Designing a nanobody against a YlxR domain-containing protein

The target is a YlxR domain-containing protein: MNTIKKTPQRTCVICRTVGSKRGLLRVVRTPEGHVQVDPSGRLSGRGAYLCREGRCLNMALKDNKIEHILKVKISPEDRESLKTAIGEYIKEQAVV

The starting nanobody, numbered sequentially rather than by an antibody scheme: QVQLVESGGGLVQAGGSLKVSCAASGRTISNYSVAWFRQAPGKEREFVSGIDYHGRTSYADSVKGRFTISRDNTKNTVSLQMDSLKPEDTAVYYCAAVPGNPGDLSRPEYYAYWGQGTQVTVSS

Folding the sequences together gives this model.
């Protein structure tokens, strides 16, 4: 019987759902101090994983949750860019 | 999902011009940053030019003054006009896209979506 290799698992910081690394959206503080979505999951820096569900993504943007989790103050430009990016990912996940 | 398809590659003599285009489908790319990368045989993929979703541009030093990137959100395309072509510009040219603005347009790992590439060959 072949040994089953376990796929890396991550937990959404909002709803605590466990998913594969590729099934979750990573938001990262890069070494340069920018906050951005990390599409590969391999970028250097402090990160947090989120379900691709719109509720979790919207909650992550509220009440400085991302700033608290990543221990960073997000510039106005990076906040706009992050909101824009998350908005596009929410549209990809939209259901009835 | 965004699908990206490059076109416009071909064979051109040194000193000539060529325009490559990246057509997006599936979603409008008005909120995406887009960049061109190229890879020659036996070399690592390198940044050529990028344009963020606000229209700000960046160029690799090796192409500044010769290449011009532009976007047309109504046609859902990003184009790269390549003038004064040199044999060292020979490569497969890839377009890549990511929602929002990556902190550095030149880093390929910041991009979520990639085209299959178009060959540009510059002969002496």
């Amino acid at each position: 019987m072949n040994t089953i290799k376990k796929t890396p698992q991550r937990t959404c910081v909002i709803c605590r759902t466990v998913g594969s690394k590729r099934g979750l959206l990573r938001v990262v503080r890069t070494p340069e101090g920018h906050v951005q979505v990390d599409p590969s999951g391999r970028l250097s820096g402090r990160g947090a994983y989120l379900c691709r569900e719109g509720r979790c993504l919207n909650m992550a943007l509220k009440d400085n949750k991302i700033e608290h989790i990543l221990k960073v103050k997000i510039s106005p430009e990076d906040r706009e860019s992050l909101k824009t990016a998350i908005g596009e990912y929410i549209k990809e996940q939209a259901v009835v | 999902q965004v699908q990206l398809v490059e076109s416009g590659g071909g064979l051109v003599q040194a000193g000539g011009s060529l325009k490559v285009s990246c057509a997006a489908s599936g979603r409008t790319i008005s909120n995406y940053s887009v960049a061109w990368f190229r890879q020659a045989p036996g070399k690592e993929r390198e940044f050529v030019s990028g344009i963020d979703y606000h229209g700000r541009t960046s160029y690799a030093d090796s192409v500044k003054g010769r290449f011009t990137i532009s976007r047309d959100n109504t046609k859902n395309t990003v184009s790269l006009q390549m003038d004064s072509l040199k044999p060292e510009d020979t490569a497969v040219y890839y377009c890549a896209a990511v929602p929002g603005n990556p902190g550095d347009l030149s880093r390929p790992e910041y991009y979520a979506y990639w085209g299959q590439g178009t060959q540009v060959t510059v002969s002496s």

All structures and binding effects here are computed, and only experiments could confirm them.

1. What happens when the nanobody takes the CDR3 mutation Y113I? The variant greatly underperforms the starting design in silico and is dropped. Y113 hydrogen-bonds to target E92, whereas with isoleucine the complex cannot be modelled reliably. Losing that bond may be only part of the explanation, since a β-branched side chain could also fit poorly here.

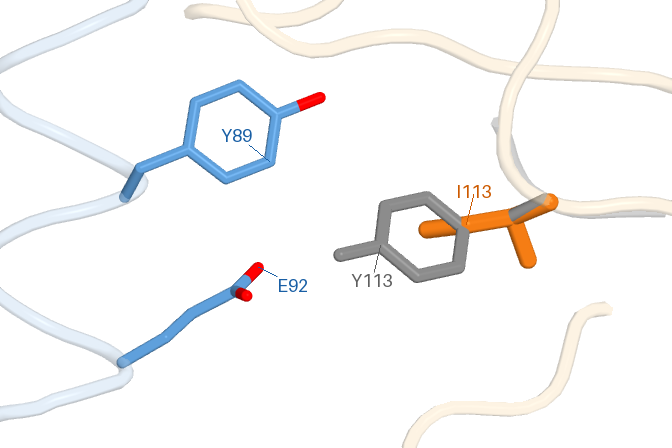
Y113I is overlaid on the earlier pose near target Y89 and E92, with the old side chain gray, the new one orange and target residues blue. Throughout, dashed lines are the polar contacts of just the one model drawn; the text counts only contacts that most of the models share.

2. How does Y110A, also in CDR3, fare? It is predicted to be beneficial and becomes the incumbent, the best design so far. Tyrosine rests against target Q36 and L43, while alanine keeps only L43. The backbone hydrogen bond to Q36 moves from binder G103 to P102, and binder Y32 and E109 gain hydrogen bonds to target E88 and S40. Removing the ring may let the loop settle better.

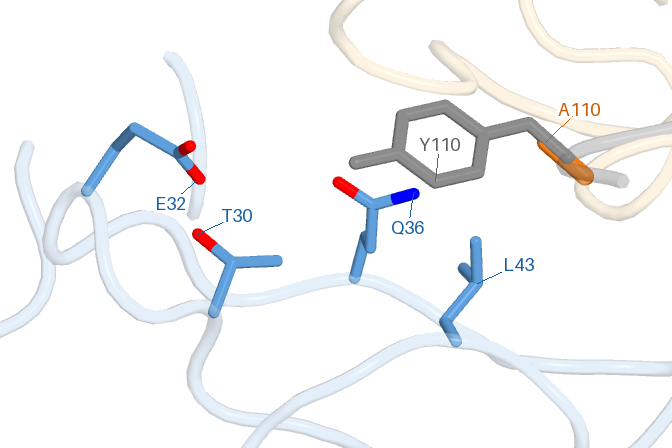
Y110A is shown with target T30, E32, Q36 and L43.

3. What about A110I at the same position? This is expected to reduce affinity, so alanine stays. Both side chains touch target L43, while binder Y32 switches its hydrogen bond from target E88 to E92 and binder Y53 leaves target S81. The extra bulk seems to shift the nanobody without finding a new partner.

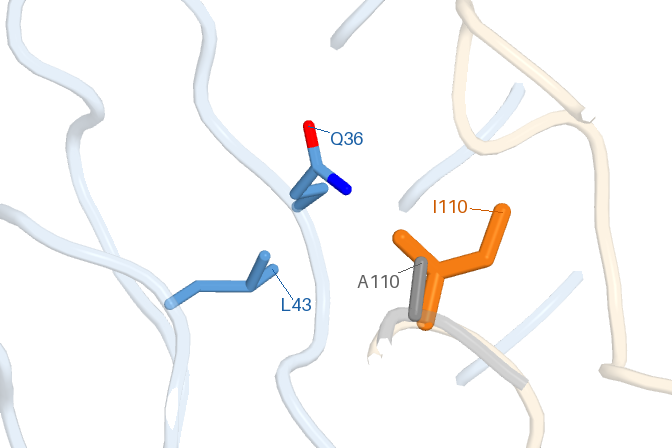
A110I is shown with target Q36 and L43.

4. Does P99W in CDR3 help or hurt? It is expected to hurt badly and is discarded. Proline lies against target A85, E88 and Y89 on a helix, and the tryptophan variant has no dependable binding pose. A compact ring that restrains the backbone probably suits this spot better than a large indole.

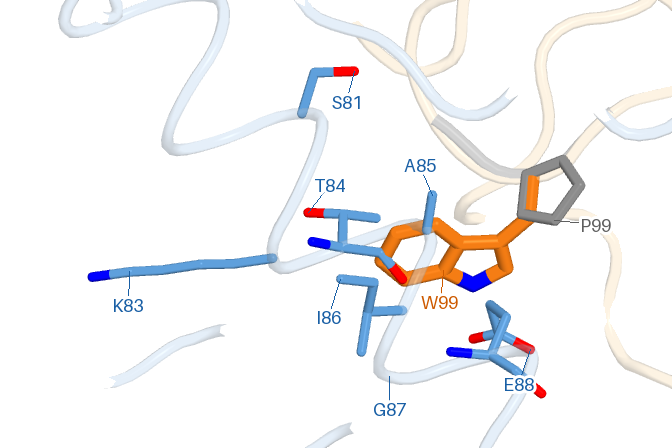
P99W is overlaid on the earlier pose near target S81, T84, A85 and E88.

5. What does G100W do, one residue along? It is predicted to be strongly deleterious, leaving the incumbent in place. Glycine only grazes target S81 and A85, and with tryptophan the binding mode becomes uncertain. The loop may need glycine's flexibility, or there may be no room for so large a side chain.

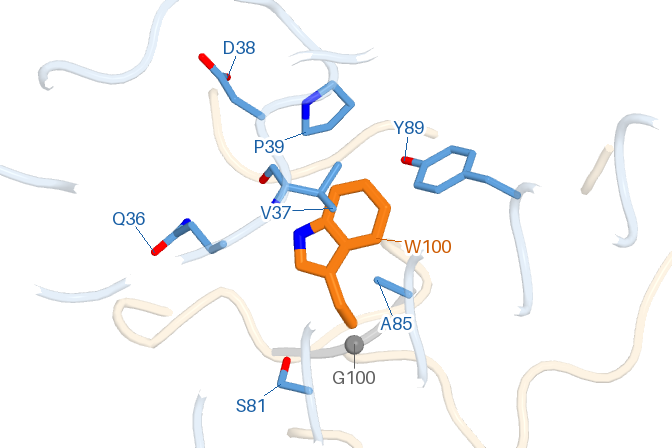
G100W is overlaid on the earlier pose near target Q36, P39, S81, A85 and Y89.

6. How does A112V in CDR3 compare? It underperforms in silico and is not kept. Alanine and valine both sit against target P39, and the contacts offer no explanation for the difference.

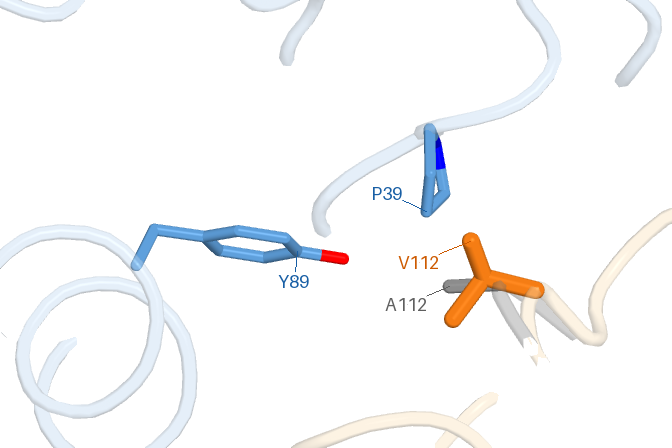
A112V is shown with target P39 and Y89.

7. What comes of H54N/P99I/N101R/Y111F, spanning CDR2 and CDR3? The combination is expected to reduce affinity sharply and is dropped. In the incumbent, H54 hydrogen-bonds to target E80, P99 meets the helix around A85, the N101 backbone bonds to S81, and Y111 brushes P39. The variant cannot be placed on the target with confidence, and no single mutation can be blamed.

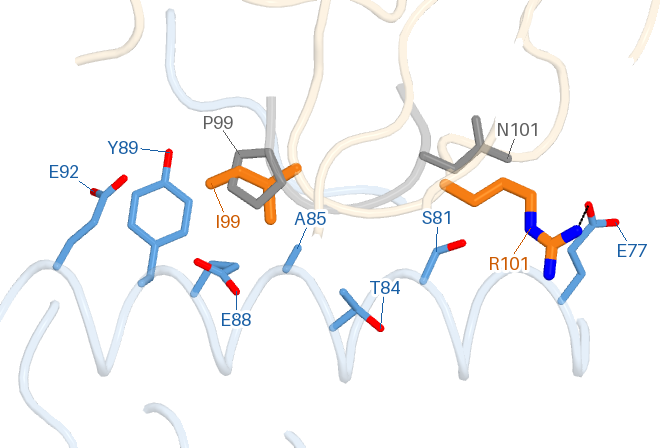
P99I and N101R are shown with target E77, S81, A85, E88 and Y89.

8. What is the effect of Y53P in CDR2? It greatly underperforms in silico, so tyrosine remains. Y53 hydrogen-bonds to target E80 and covers S81 and T84, whereas proline makes no lasting contact. Binder Y32 also loses its bond to target E88. Proline lacks both the reach and the hydroxyl that appear to suit this polar helix face.

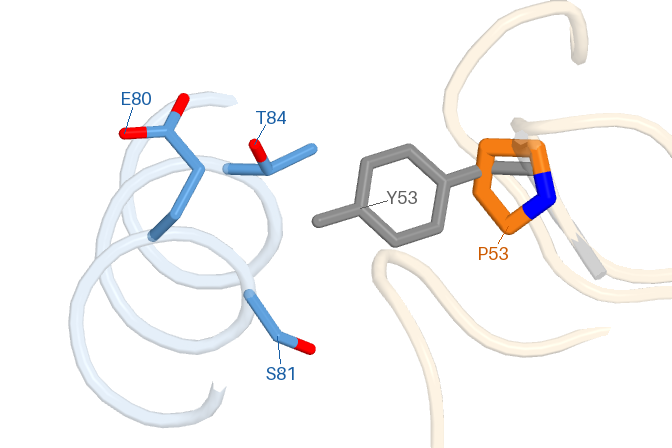
Y53P is shown with target E80, S81 and T84.

9. How does N101T in CDR3 turn out? It is expected to enhance affinity and joins Y110A in the new incumbent. Either residue hydrogen-bonds to target S81 through its backbone. Among other shifts, binder Y53 gains a bond to target T84, binder Y32 loses its bond to E88, and the bond to Q36 returns to binder G103. Threonine may help indirectly by shaping the loop.

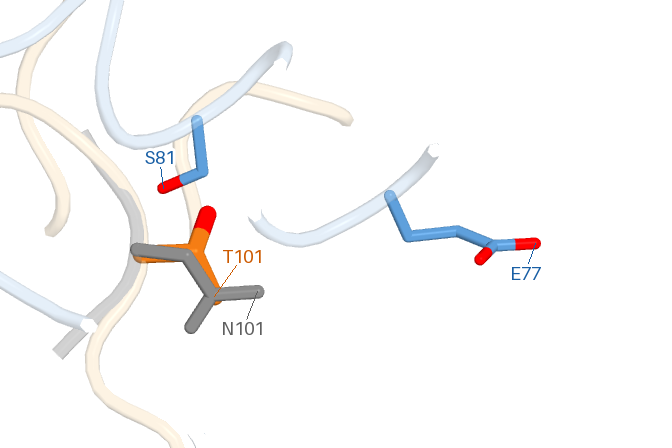
N101T is shown with target E77 and S81.

10. What follows from S33T/G103K/D104P/Y113L, across CDR1 and CDR3? The variant outperforms the incumbent in silico, and all four mutations carry forward. K103 keeps glycine's backbone bond to target Q36, leans against H34 and forms salt bridges with E77 and D78. Binder R107 also pairs with target E32. Positions 33 and 104 make no stable contact before or after, and L113 gives up the bond to target E92, showing that it is dispensable here. Lysine's match to the acidic patch is a plausible contributor, though its effect is not isolated.

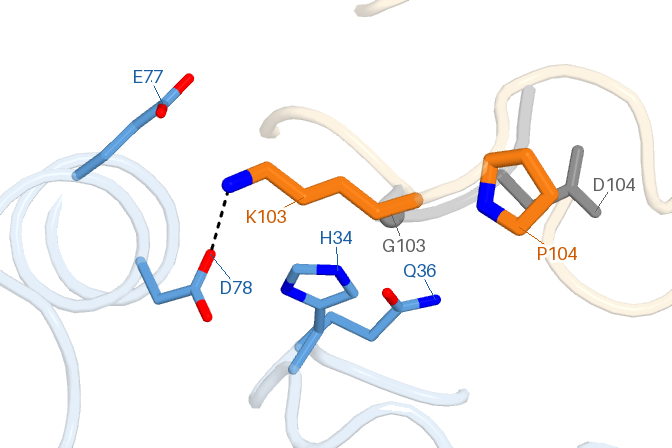
G103K and D104P are shown with target H34, Q36, E77 and D78.

11. What does E109Q in CDR3 change? It is predicted to be neutral, and the incumbent stands. Both residues bond to target S40 through the backbone and lie against R42. Despite the neighbouring arginine, the negative charge seems to add little.

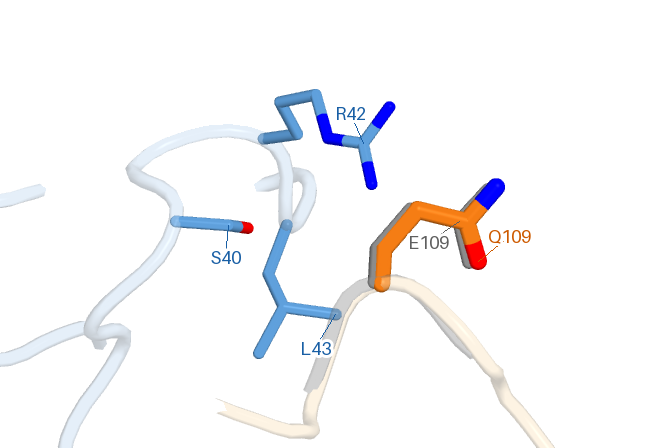
E109Q is shown with target S40, R42 and L43.

12. How does N31S/T101N/K103G/A110Y fare, pairing a CDR1 mutation with three returns to starting residues? It is predicted to be highly deleterious and is set aside. In the incumbent, N31 touches target T84 and hydrogen-bonds to E88, while T101, K103 and A110 engage S81, the acidic patch and L43. No trustworthy pose emerges for the variant, and the loss cannot be divided among its mutations.

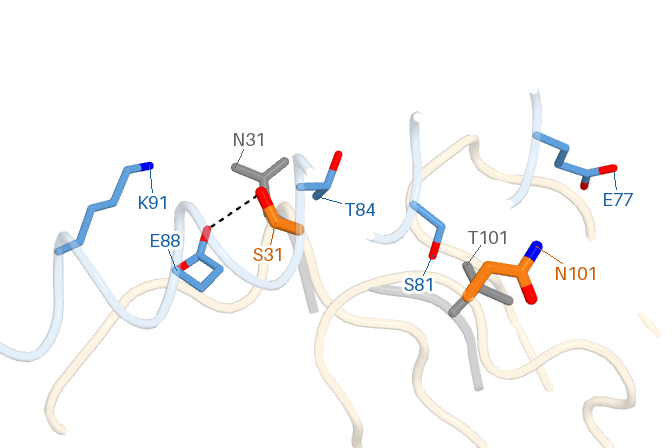
N31S and T101N are shown with target E77, S81, T84, E88 and K91.

13. What about V98D, near the start of CDR3? It is expected to hurt severely, so valine stays. V98 nestles against target P39, and with aspartate the modelled complex is unreliable. A charge is probably costly at this nonpolar contact.

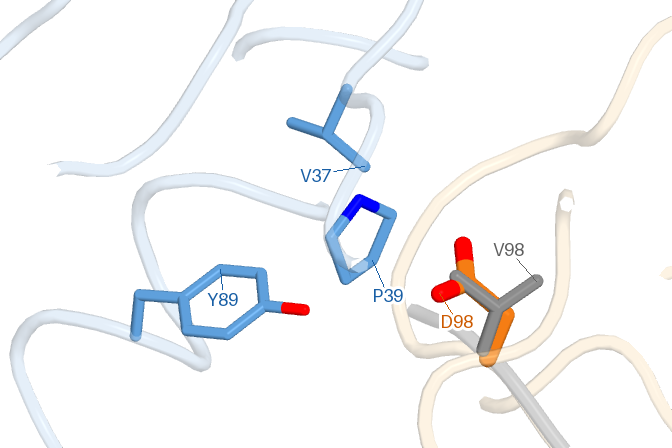
V98D is overlaid on the earlier pose near target V37, P39 and Y89.

14. What if the same three reversions accompany a CDR2 mutation, in H54K/T101N/K103G/A110Y? The variant underperforms by a wide margin in silico and is not kept. K54 replaces histidine's hydrogen bond to target E80 with a salt bridge, N101 keeps the bond to S81, and Y110 adds contacts with T30 and E32. However, G103 loses target Q36, E77 and D78, while binder Y53 and V98 let go of target E80 and P39. The losses apparently outweigh the gains, though H54K cannot be judged separately.

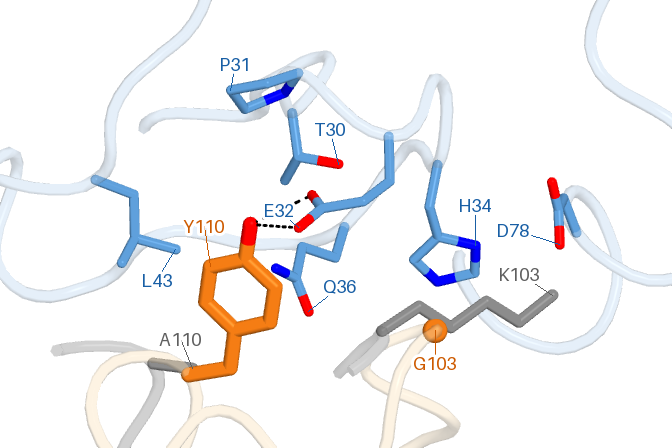
A110Y and K103G are shown with target T30, E32, H34, Q36, L43 and D78.

15. Does R107L in CDR3 matter? It performs about as well as the incumbent in silico, and arginine is retained. The salt bridge to target E32 gives way to a glancing contact with L43. That bridge appears to contribute little, as is common when charges are exposed to water.

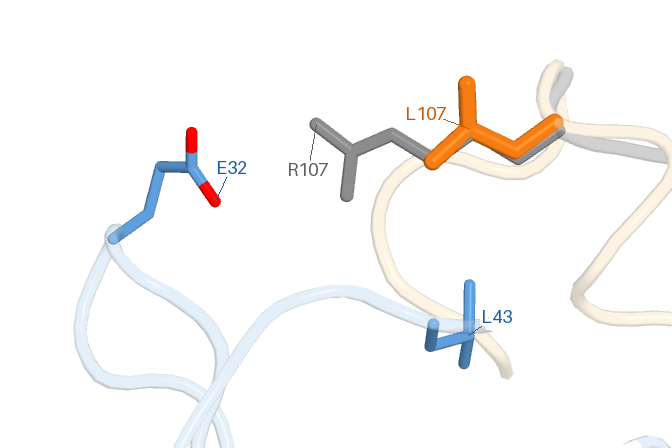
R107L is shown with target E32 and L43.

16. How does P102S in CDR3 compare? It is expected to reduce affinity, so proline stays. Proline only skims target Q36, while serine hydrogen-bonds to it. Binder Y53 and T101 gain contact with target S81, and binder R27 loses E92. Proline's rigidity may be worth more than the added bond.

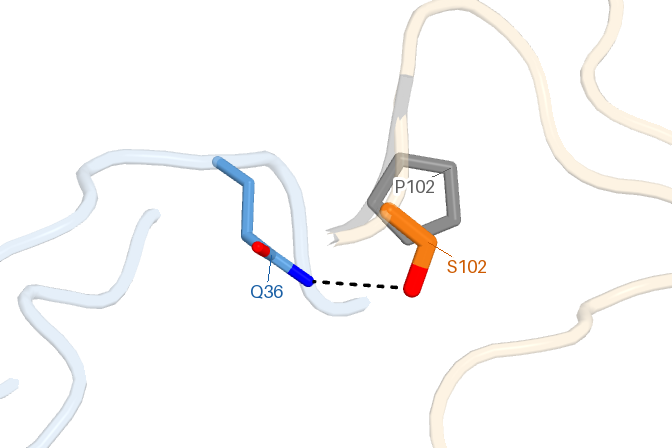
P102S is shown with target Q36.

17. What does A110L in CDR3 do? It is predicted to be strongly deleterious and is discarded. Leucine touches target L43 just as alanine does, but binder V98, R107 and E109 lose their contacts with target P39, E32 and R42, respectively. As with isoleucine and tyrosine, a larger side chain seems to unsettle the surrounding interface.

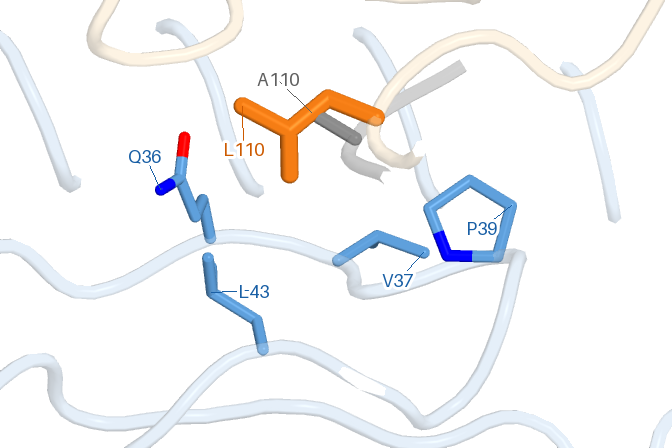
A110L is shown with target Q36, V37, P39 and L43.

The best design overall is variant 10, which carries S33T/N101T/G103K/D104P/Y110A/Y113L and far outperforms the starting nanobody in silico, with a confidently predicted interface: QVQLVESGGGLVQAGGSLKVSCAASGRTISNYTVAWFRQAPGKEREFVSGIDYHGRTSYADSVKGRFTISRDNTKNTVSLQMDSLKPEDTAVYYCAAVPGTPKPLSRPEAYALWGQGTQVTVSS

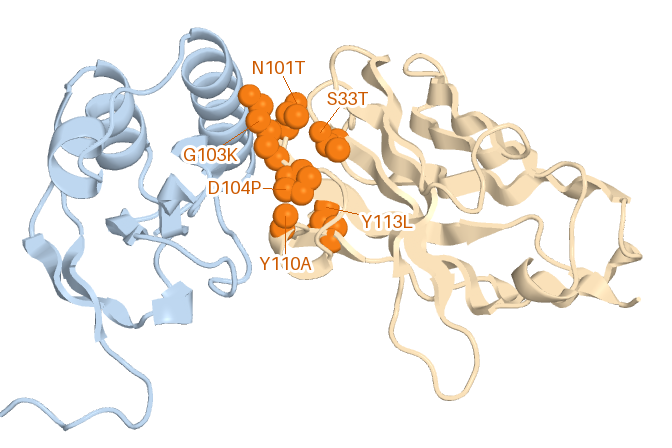
The final complex has the target in pale blue, the binder in pale orange and the side chains that differ from the start as orange spheres.

The predictions favor a binder that meets the target's acidic helical face with hydrogen-bond donors and positive charges. Binder Y53 and H54 bond to target E80, N31 to E88, and R56 pairs with E77. K103, though never tested alone, reaches both E77 and D78.

In CDR3, the predictions otherwise favor compact residues: V98 and A112 against target P39, P99 against A85, E88 and Y89, and A110 against L43. G100, T101 and P102 probably shape the loop, whose backbone bonds to target S81, Q36 and S40. The charges at binder positions 107 and 109 each appear optional.

The mutations predicted to hurt are added bulk at binder positions 99, 100, 110 and 112, aspartate at 98, proline at 53, serine at 102 and, in the starting design, isoleucine at 113. A new hydrogen bond or salt bridge does not by itself ensure better predicted binding.